Engineer: The target is restriction endonuclease subunit R from Bacteroidota, possibly just one domain of it: MSQIDLLKYSQEVKISKVEGKSYIYDVIRKKDIVLQPEELVRQCAVLYLIHELEISKNLIRVEKGIKVNGLFRRCDIIVYDRNGIPLLIVECKRPNQAVNQKVFNQIAMYNIPLQVPYLMLTNGSTNYFCSINFEESNYKFLEELPKYEKLNGKS

The starting design is an 87-residue minibinder: QILEFFKELKDDPEFLELYEKLKEDPSQKNFFKIIIRMAQKYFSVYGEDFDSFEDAFDEIEDEIDFSEENMAKKFAEKIDEYLEEAQ

Co-folded model of the target and the binder:
């Protein structure tokens, strides 16, 4: 599978500096956030979702809570289907934090109770993807996510 | 930490029923059911801290590849070990 370098979008993010501190503009929450390595990955991932998967901004939330089966989860990035139901969760790590299949397997297992059909893990340069079919109770590890039209049509 | 949680699970009839079903039929379907119940029980006892749930299960996950066909059987065996220790 070809790995997409999400950090290519770092050239499109809006960075500002106020009194020696750097900030990054969050296009979803429409505000400046203190620039940290994980936040850069999060904003690059948002641009990936918009540009590559063609997901509308109004279907994306960042650092947003969902509640399923009494379980509350604050998600780095969440994408909703057109009915307002969680469709994809993206977990973001710092660029220098290693991500691998074992880490992704753990994330997939923990997300079963949340019943969200698509998962993505990224550190900006390495990405993992899966789908979870709750009706058939299985995982499918993917080499890439489809564009939103197909992603939403399988929910 | 995980042992304290399994002491709570020993007293949960819904968990015990799912555990017996998982032992009899270690399918992914029965794995999905039991992990959902464990998450529900965890949060009913300790609150709604998802990161704490992940930490509690980290040791179990280190030994199980969830893409493998026999992962549900391995999960049932780990549950067995913890239930025996949680006396």
């Amino acid at each position: 599978m070809s790995q997409i370098d999400l950090l290519k979008y770092s050239q499109e993010v809006k960075i500002s500096k106020v009194e020696g501190k750097s900030y990054i503009y969050d296009v979803i929450r429409k505000k400046d956030i203190v620039l940290q390595p994980e936040e850069l990955v999060r904003q690059c991932a948002v641009l990936y979702l918009i540009h590559e998967l063609e997901i509308s901004k109004n279907l994306i939330r960042v650092e947003k809570g969902i509640k399923v089966n009494g379980l509350f989860r604050r998600c780095d990035i969440i994408v909703y289907d057109r009915n307002g139901i969680p469709l994809l969760i993206v977990e973001c790590k710092r660029p220098n934090q290693a991500v691998n299949q074992k880490v992704f397997n753990q994330i997939a297992m923990y997300n079963i109770p949340l019943q969200v059909p698509y998962l993505m893990l990224t550190n900006g340069s390495t990405n993992y993807f899966c789908s979870i079919n709750f009706e058939e109770s299985n995982y499918k590890f993917l080499e890439e996510l489809p564009k939103y039209e197909k992603l939403n049509g399988k929910s | 930490q995980i042992l304290e949680f399994f002491k709570e699970l020993k007293d949960d009839p819904e968990f015990l029923e799912l555990y017996e079903k998982l032992k009899e039929d270690p399918s992914q379907k029965n794995f999905f059911k039991i992990i959902i119940r464990m998450a529900q029980k965890y949060f009913s006892v300790y609150g709604e801290d998802f990161d704490s749930f992940e930490d509690a299960f980290d040791e179990i996950e280190d030994e199980i590849d969830f893409s493998e066909e026999n992962m549900a059987k391995k999960f049932a065996e780990k549950i067995d070990e913890y239930l025996e220790e949680a006396q």

What does the site look like?

Analyst: A helical stretch of the target, from K102 to L114, presents hydrophobic M109, Y110, I112 and P113 among polar side chains. Strands and loops add L71, F72, the charged R73, R74, E91 and K93, and the aromatic F134, Y139 and F141. The starting binder has no reliable placement on the target. All structures and binding effects here are computed, and none is measured.

Engineer: What happens with I36→R in the binder's third helix and F50→Y in its fourth?

Analyst: That variant is predicted to bind worse than the parent, meaning the best design so far, here the start. One hydrophobic side chain becomes charged and another gains a hydroxyl, but neither design docks reliably, so contacts can't explain the loss.

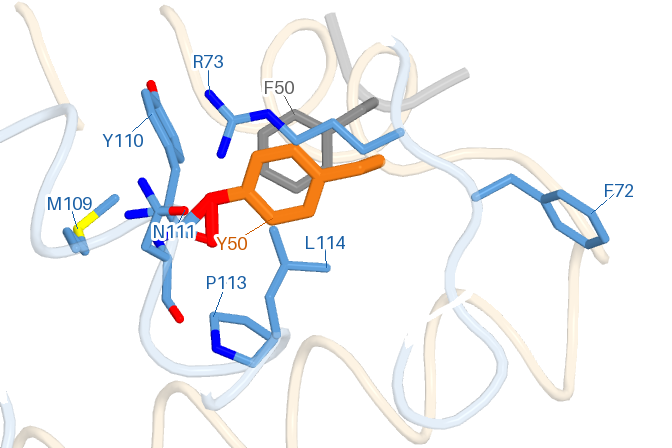
Binder F50→Y near target F72, R73, Y110 and N111, with the old side chain gray, the new one orange and target residues blue. The close-ups each come from a single predicted structure, whose polar contacts are dashed; only those that persist from model to model count as bonds in the text.

Engineer: And F50→Q with D62→L, in a binder loop?

Analyst: The pair is predicted to bind worse. An aromatic ring gives way to a polar amide and the loop loses a charge. Placement remains uncertain, so the cause does too.

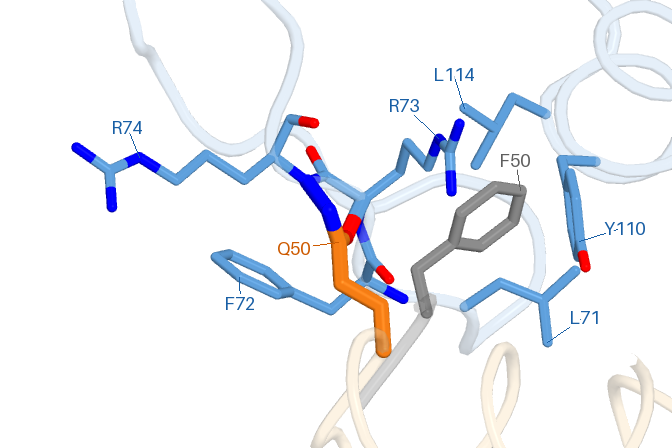
Binder F50→Q near target L71, F72, R73 and Y110.

Engineer: How about K29→M in the third helix and E54→V in the fourth?

Analyst: Again the variant is predicted to bind worse. Valine branches close to the backbone and suits helices less than glutamate does, which might contribute, but there are no dependable contacts to examine.

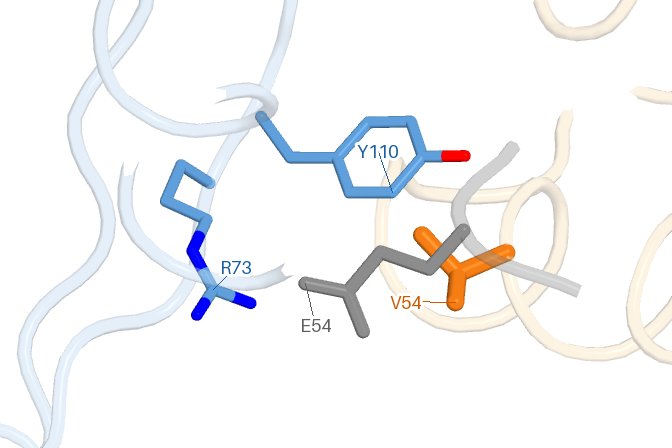
Binder E54→V near target R73 and Y110.

Engineer: In those same helices, what do F32→T and F53→Y do?

Analyst: Predicted binding is worse. Threonine offers much less hydrophobic surface than phenylalanine, and tyrosine adds a polar tip. With the docking unresolved, either could be responsible.

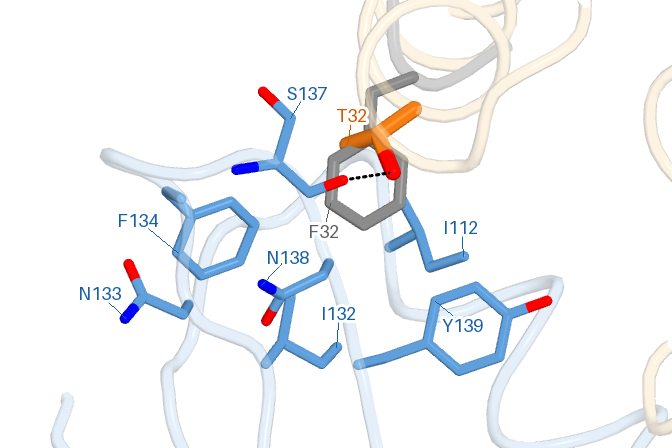
Binder F32→T near target I112, I132, F134 and Y139.

Engineer: Suppose both helices trade a ring for leucine, with F43→L and F50→L.

Analyst: This one is predicted to bind about as well as the parent. Both positions stay hydrophobic, which may explain the tolerance, though the binder still lacks a settled position. The parent stays.

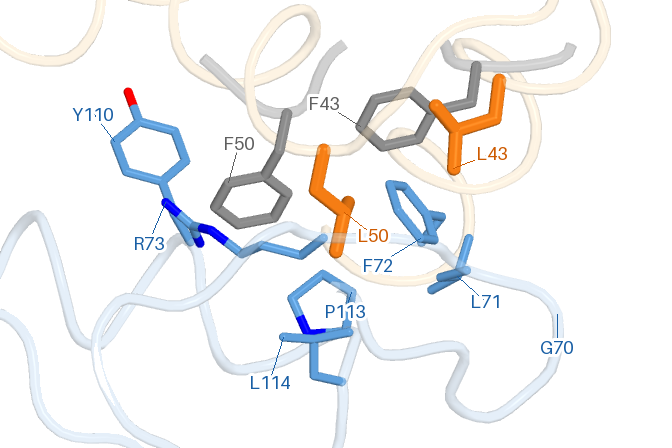
Binder F43→L and F50→L near target L71, F72, R73 and L114.

Engineer: What about K29→V and F32→S, about a turn apart in the third helix?

Analyst: Together they give a variant predicted to bind worse. Both side chains shrink, and neither replacement favors a helix. That is only a possible reason, as the model offers no trustworthy interface.

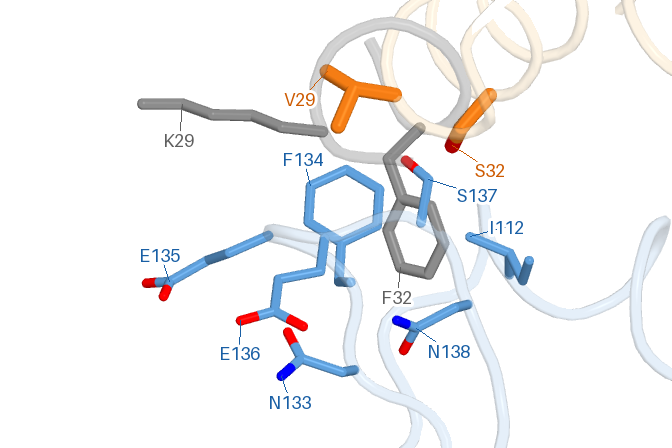
Binder K29→V and F32→S near target I112, F134 and S137.

Engineer: Take I36→G, with D62→N in the loop.

Analyst: It is predicted to bind worse. Glycine removes a hydrophobic side chain and tends to loosen a helix, while asparagine neutralizes the aspartate. No reliable contacts point to either substitution.

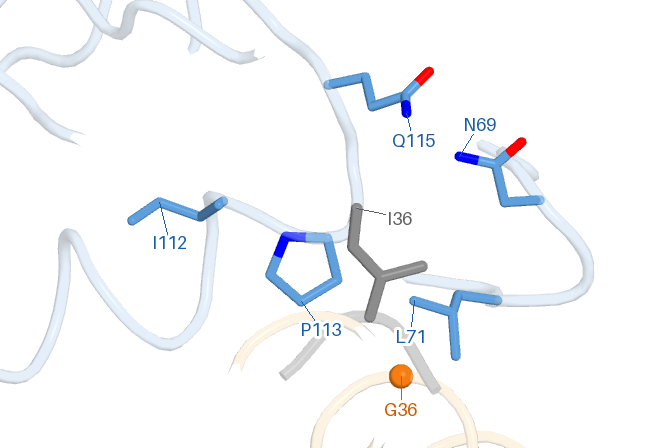
Binder I36→G near target L71, I112 and P113.

Engineer: What if F32→S is paired with F53→W?

Analyst: That combination is also predicted to bind worse, with its placement unresolved. Each variant so far with a small polar residue at binder position 32 loses ground. This suggests the ring is useful, though a second substitution is always present.

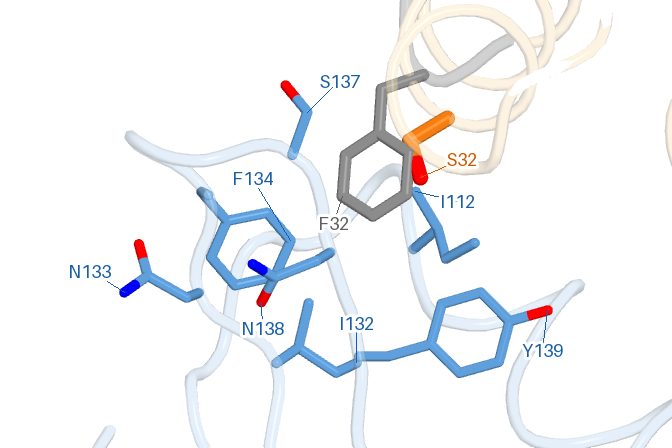
Binder F32→S near target I112, I132, F134 and Y139.

Engineer: How do F50→L and E54→S fare, both in the fourth helix?

Analyst: Predicted binding is about unchanged. Unlike the parent, however, this variant has a well-defined placement. Binder L50 rests against target L71, R73 and L114, and its backbone hydrogen-bonds to that of target F72. Binder S54 meets target Y110. These contacts bring no overall gain, so the substitutions aren't kept.

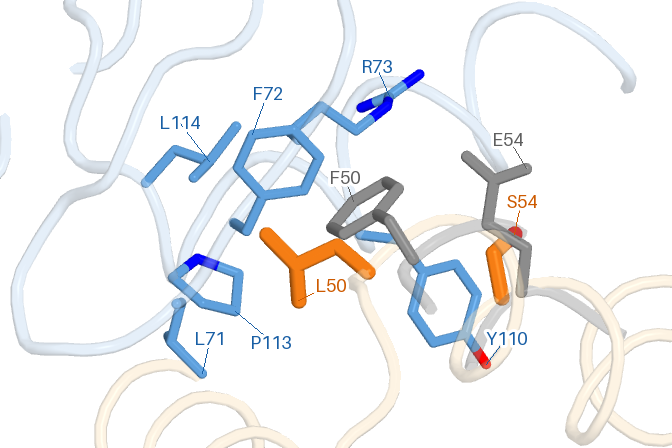
Binder F50→L and E54→S near target L71, F72, R73, Y110 and L114.

Engineer: And F43→M in the third helix, with D65→N in a loop?

Analyst: The variant is predicted to bind worse. A rigid ring becomes a flexible chain and an acid becomes an amide. The docking is too uncertain to say which matters.

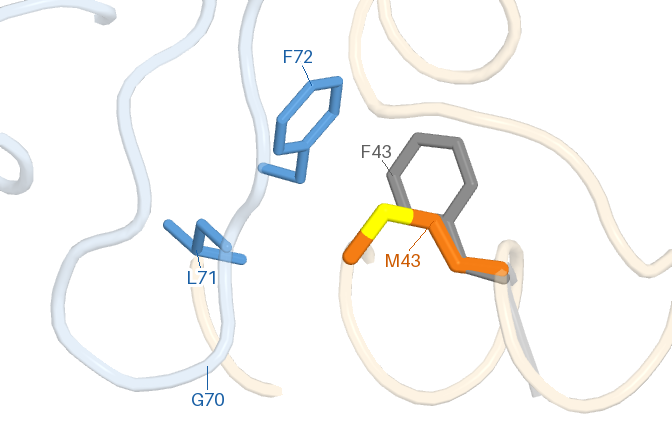
Binder F43→M near target G70, L71 and F72, with the old binder laid onto the new pose.

Engineer: What comes of F32→P and I35→L in the third helix?

Analyst: This design is predicted to bind worse as well, with no dependable interface. Proline removes the ring and can't donate the backbone hydrogen bond a helix uses, so it seems a likelier cause than the conservative leucine.

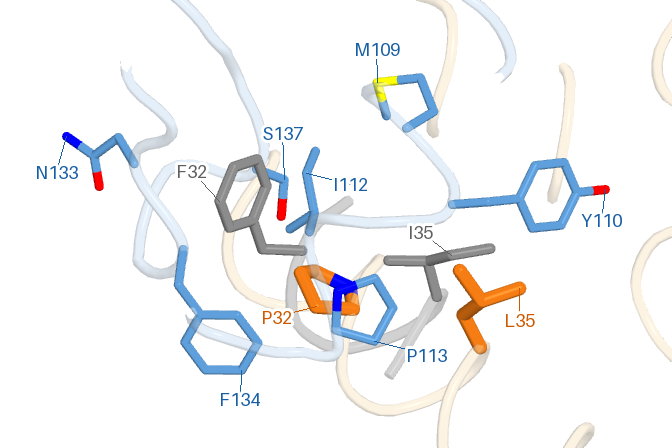
Binder F32→P and I35→L near target M109, I112 and F134.

Engineer: Consider Q40→S in the third helix and E54→I in the fourth.

Analyst: Binding is predicted to be worse. As with valine, a branched hydrophobic residue at binder position 54 accompanies a loss. Serine also favors helices less than glutamine, and no firm contacts distinguish these explanations.

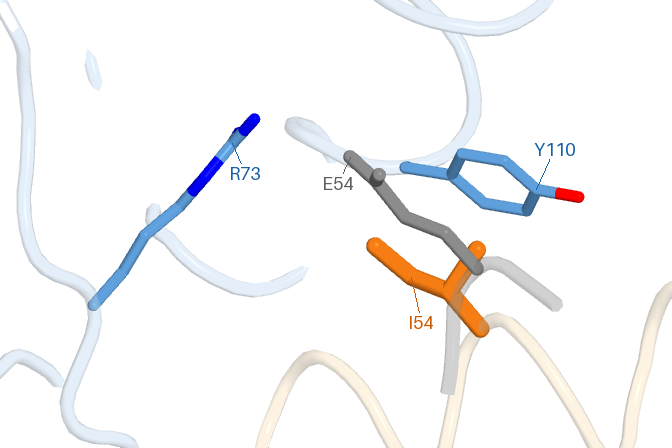
Binder E54→I near target R73 and Y110.

Engineer: What about I35→V, with F66→K in the loop?

Analyst: The result is predicted to bind worse. Both substitutions cut hydrophobic bulk, and lysine adds a charge. Lost packing is plausible, but the binder's position is again undetermined.

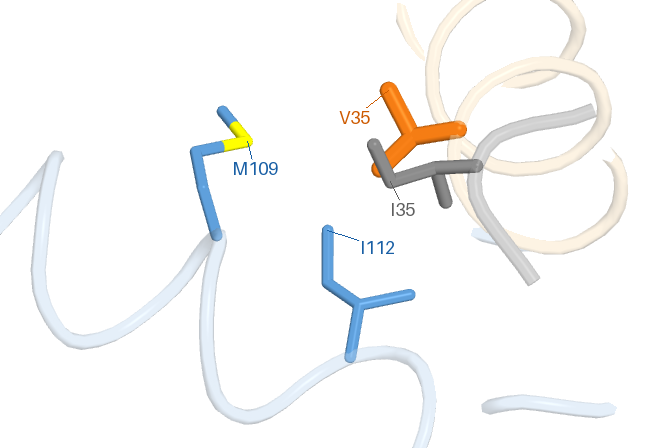
Binder I35→V near target M109 and I112.

Engineer: How does the binder respond to the loop substitutions D62→W and S67→L?

Analyst: It is predicted to bind better, and it now docks in a defined position. Binder W62 only grazes target Q106, M109 and Y110, while binder L67 lies against target F141. Replacing small polar residues with larger hydrophobic ones plausibly helps the loop cover these nonpolar surfaces, though neither can take the credit alone. This variant becomes the parent.

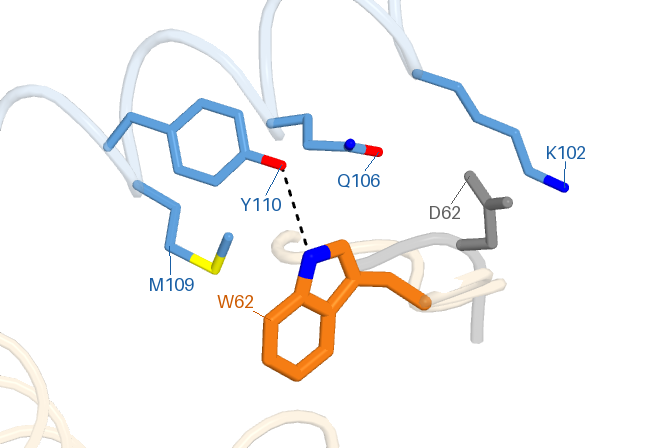
Binder D62→W near target Q106, M109 and Y110.

Engineer: On that parent, what do E54→D and D65→E do? Both keep their charge.

Analyst: The variant is predicted to bind far worse. In the parent, binder E54 forms a salt bridge with target R73 and leans on target Y110, while binder D65 hydrogen-bonds to target N105. After the substitutions, the reliable placement is gone. Shortening one side chain and lengthening the other may misplace their carboxylates, and aspartate is also less suited to a helix. Preserving charge needn't preserve geometry.

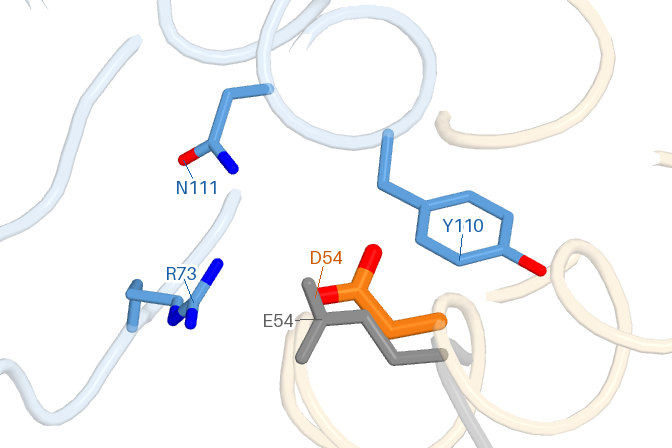
Binder E54→D near target R73, Y110 and N111, with the variant laid onto the earlier design's pose.

Engineer: And D49→I with F66→I, both in loops?

Analyst: These leave the binder predicted to bind worse. In the parent, binder D49 just brushes target F72. Binder F66 nestles against target N105, Q106 and M109, with a backbone hydrogen bond to target Y139. The variant has no dependable placement. Losing the well-seated ring is the likelier cause, consistent with the earlier lysine variant, but it isn't isolated.

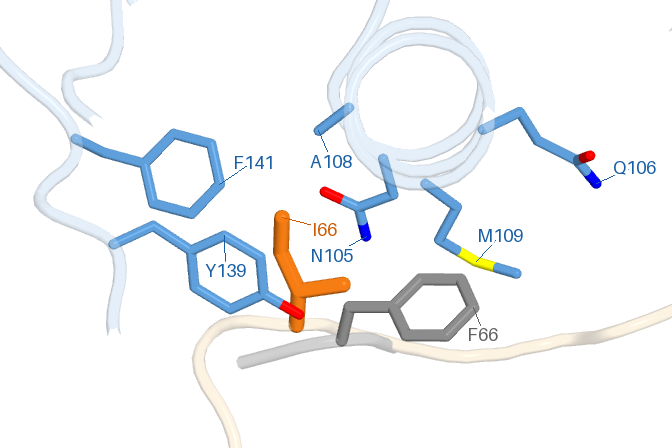
Binder F66→I near target N105, Q106, M109 and Y139.

Engineer: What happens with E54→R and F57→L in the fourth helix?

Analyst: This variant is predicted to bind far better. Binder position 54 gives up its salt bridge with target R73 and forms one with target E91, while staying against target Y110. Binder L57 contacts that tyrosine as F57 did, and binder F50 gains contact with target N111.

Arginine's reach may let it lie along the ring and still meet the acid, which shorter residues would struggle to do. The new salt bridge seems to outweigh the nearby positive charge of target R73, although the smaller leucine may also improve the fit. Both substitutions enter the parent.

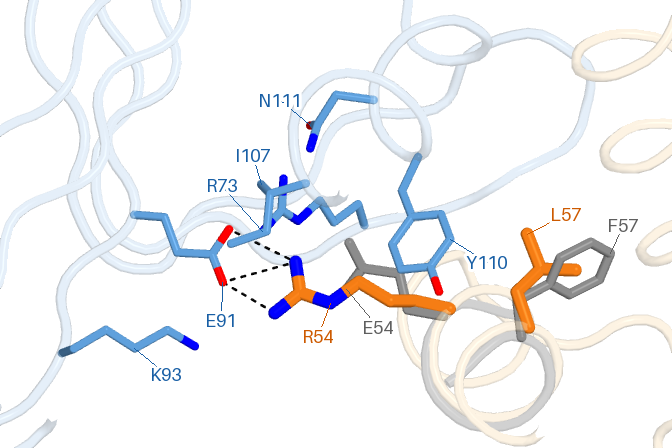
Binder E54→R and F57→L near target R73, E91, Y110 and N111.

Engineer: What about E48→P, in the loop before that helix, with F50→Y?

Analyst: The pair is predicted to bind better, and both are kept. Binder E48 only skimmed target L71, whereas P48 makes a backbone-to-backbone hydrogen bond with target F72. Proline may hold the loop in a suitable shape.

Binder Y50 loses the phenylalanine's contact with target L71, but keeps its backbone bond to target F72 and its packing against target R73, Y110 and L114. It adds hydrogen bonds to target N111 and the backbone of target Y110, partners suited to a hydroxyl. Elsewhere, binder Q28 reaches target Y139, and binder D51 meets target R73 and hydrogen-bonds to the backbone of target R74. F50→Y also appeared in a losing variant, alongside I36→R, so its value may depend on the rest of the binder.

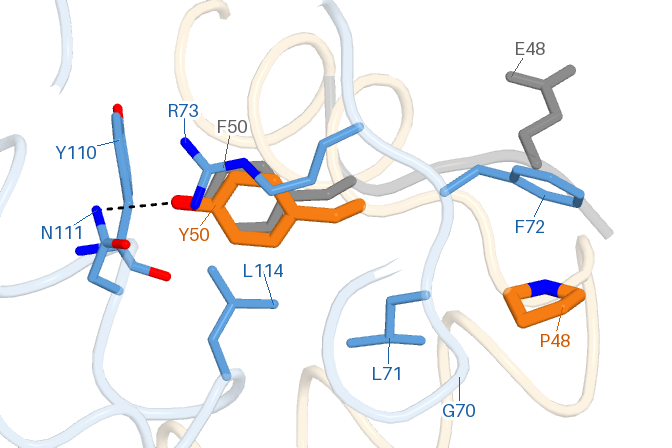
Binder E48→P and F50→Y near target L71, F72, Y110 and N111.

Engineer: Which design is best overall?

Analyst: That last variant, carrying E48→P, F50→Y, E54→R, F57→L, D62→W and S67→L. It has a confidently modelled interface and is predicted to bind far better than the start.

Its sequence is: QILEFFKELKDDPEFLELYEKLKEDPSQKNFFKIIIRMAQKYFSVYGPDYDSFRDALDEIEWEIDFLEENMAKKFAEKIDEYLEEAQ

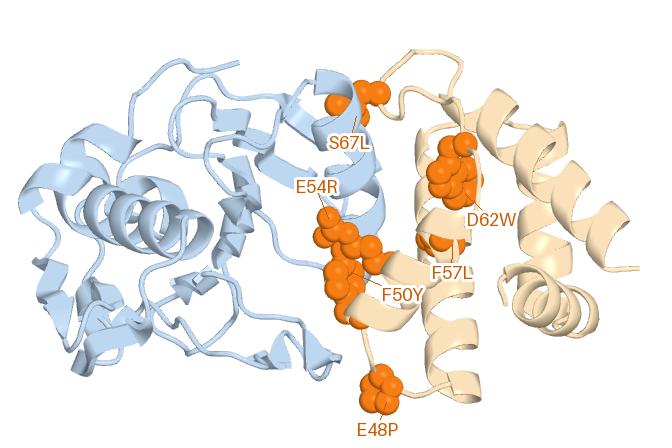
The whole final complex, with the target pale blue, the binder pale orange and side chains that differ from the start as orange spheres.

Engineer: So what does this target want from a binder?

Analyst: The predictions favor broad hydrophobic coverage with well-placed polar partners. In the binder's third helix, F31 and I35 cover target M109, while F32, I35 and I36 gather around target I112. Binder F32 also reaches target F134 and Y139. In the loop, binder W62 and F66 meet target M109, binder L67 lies against target Y139 and F141, and binder D65 hydrogen-bonds to target N105.

Target Y110 is a hub, contacted by binder Y50, R54, L57, D58 and W62. The models favor a ring with a hydroxyl at binder position 50 and a long positive side chain at 54 to reach target E91. Binder P48 and Y50 pair their backbones with target F72, and binder acids D51 and D55 form salt bridges with target R74.

The predictions argue against small polar residues or proline at binder position 32, glycine or arginine at 36, losing the ring at 66, and aspartate, valine or isoleucine at 54. Every substitution came with a partner, so these preferences are inferences from pairs.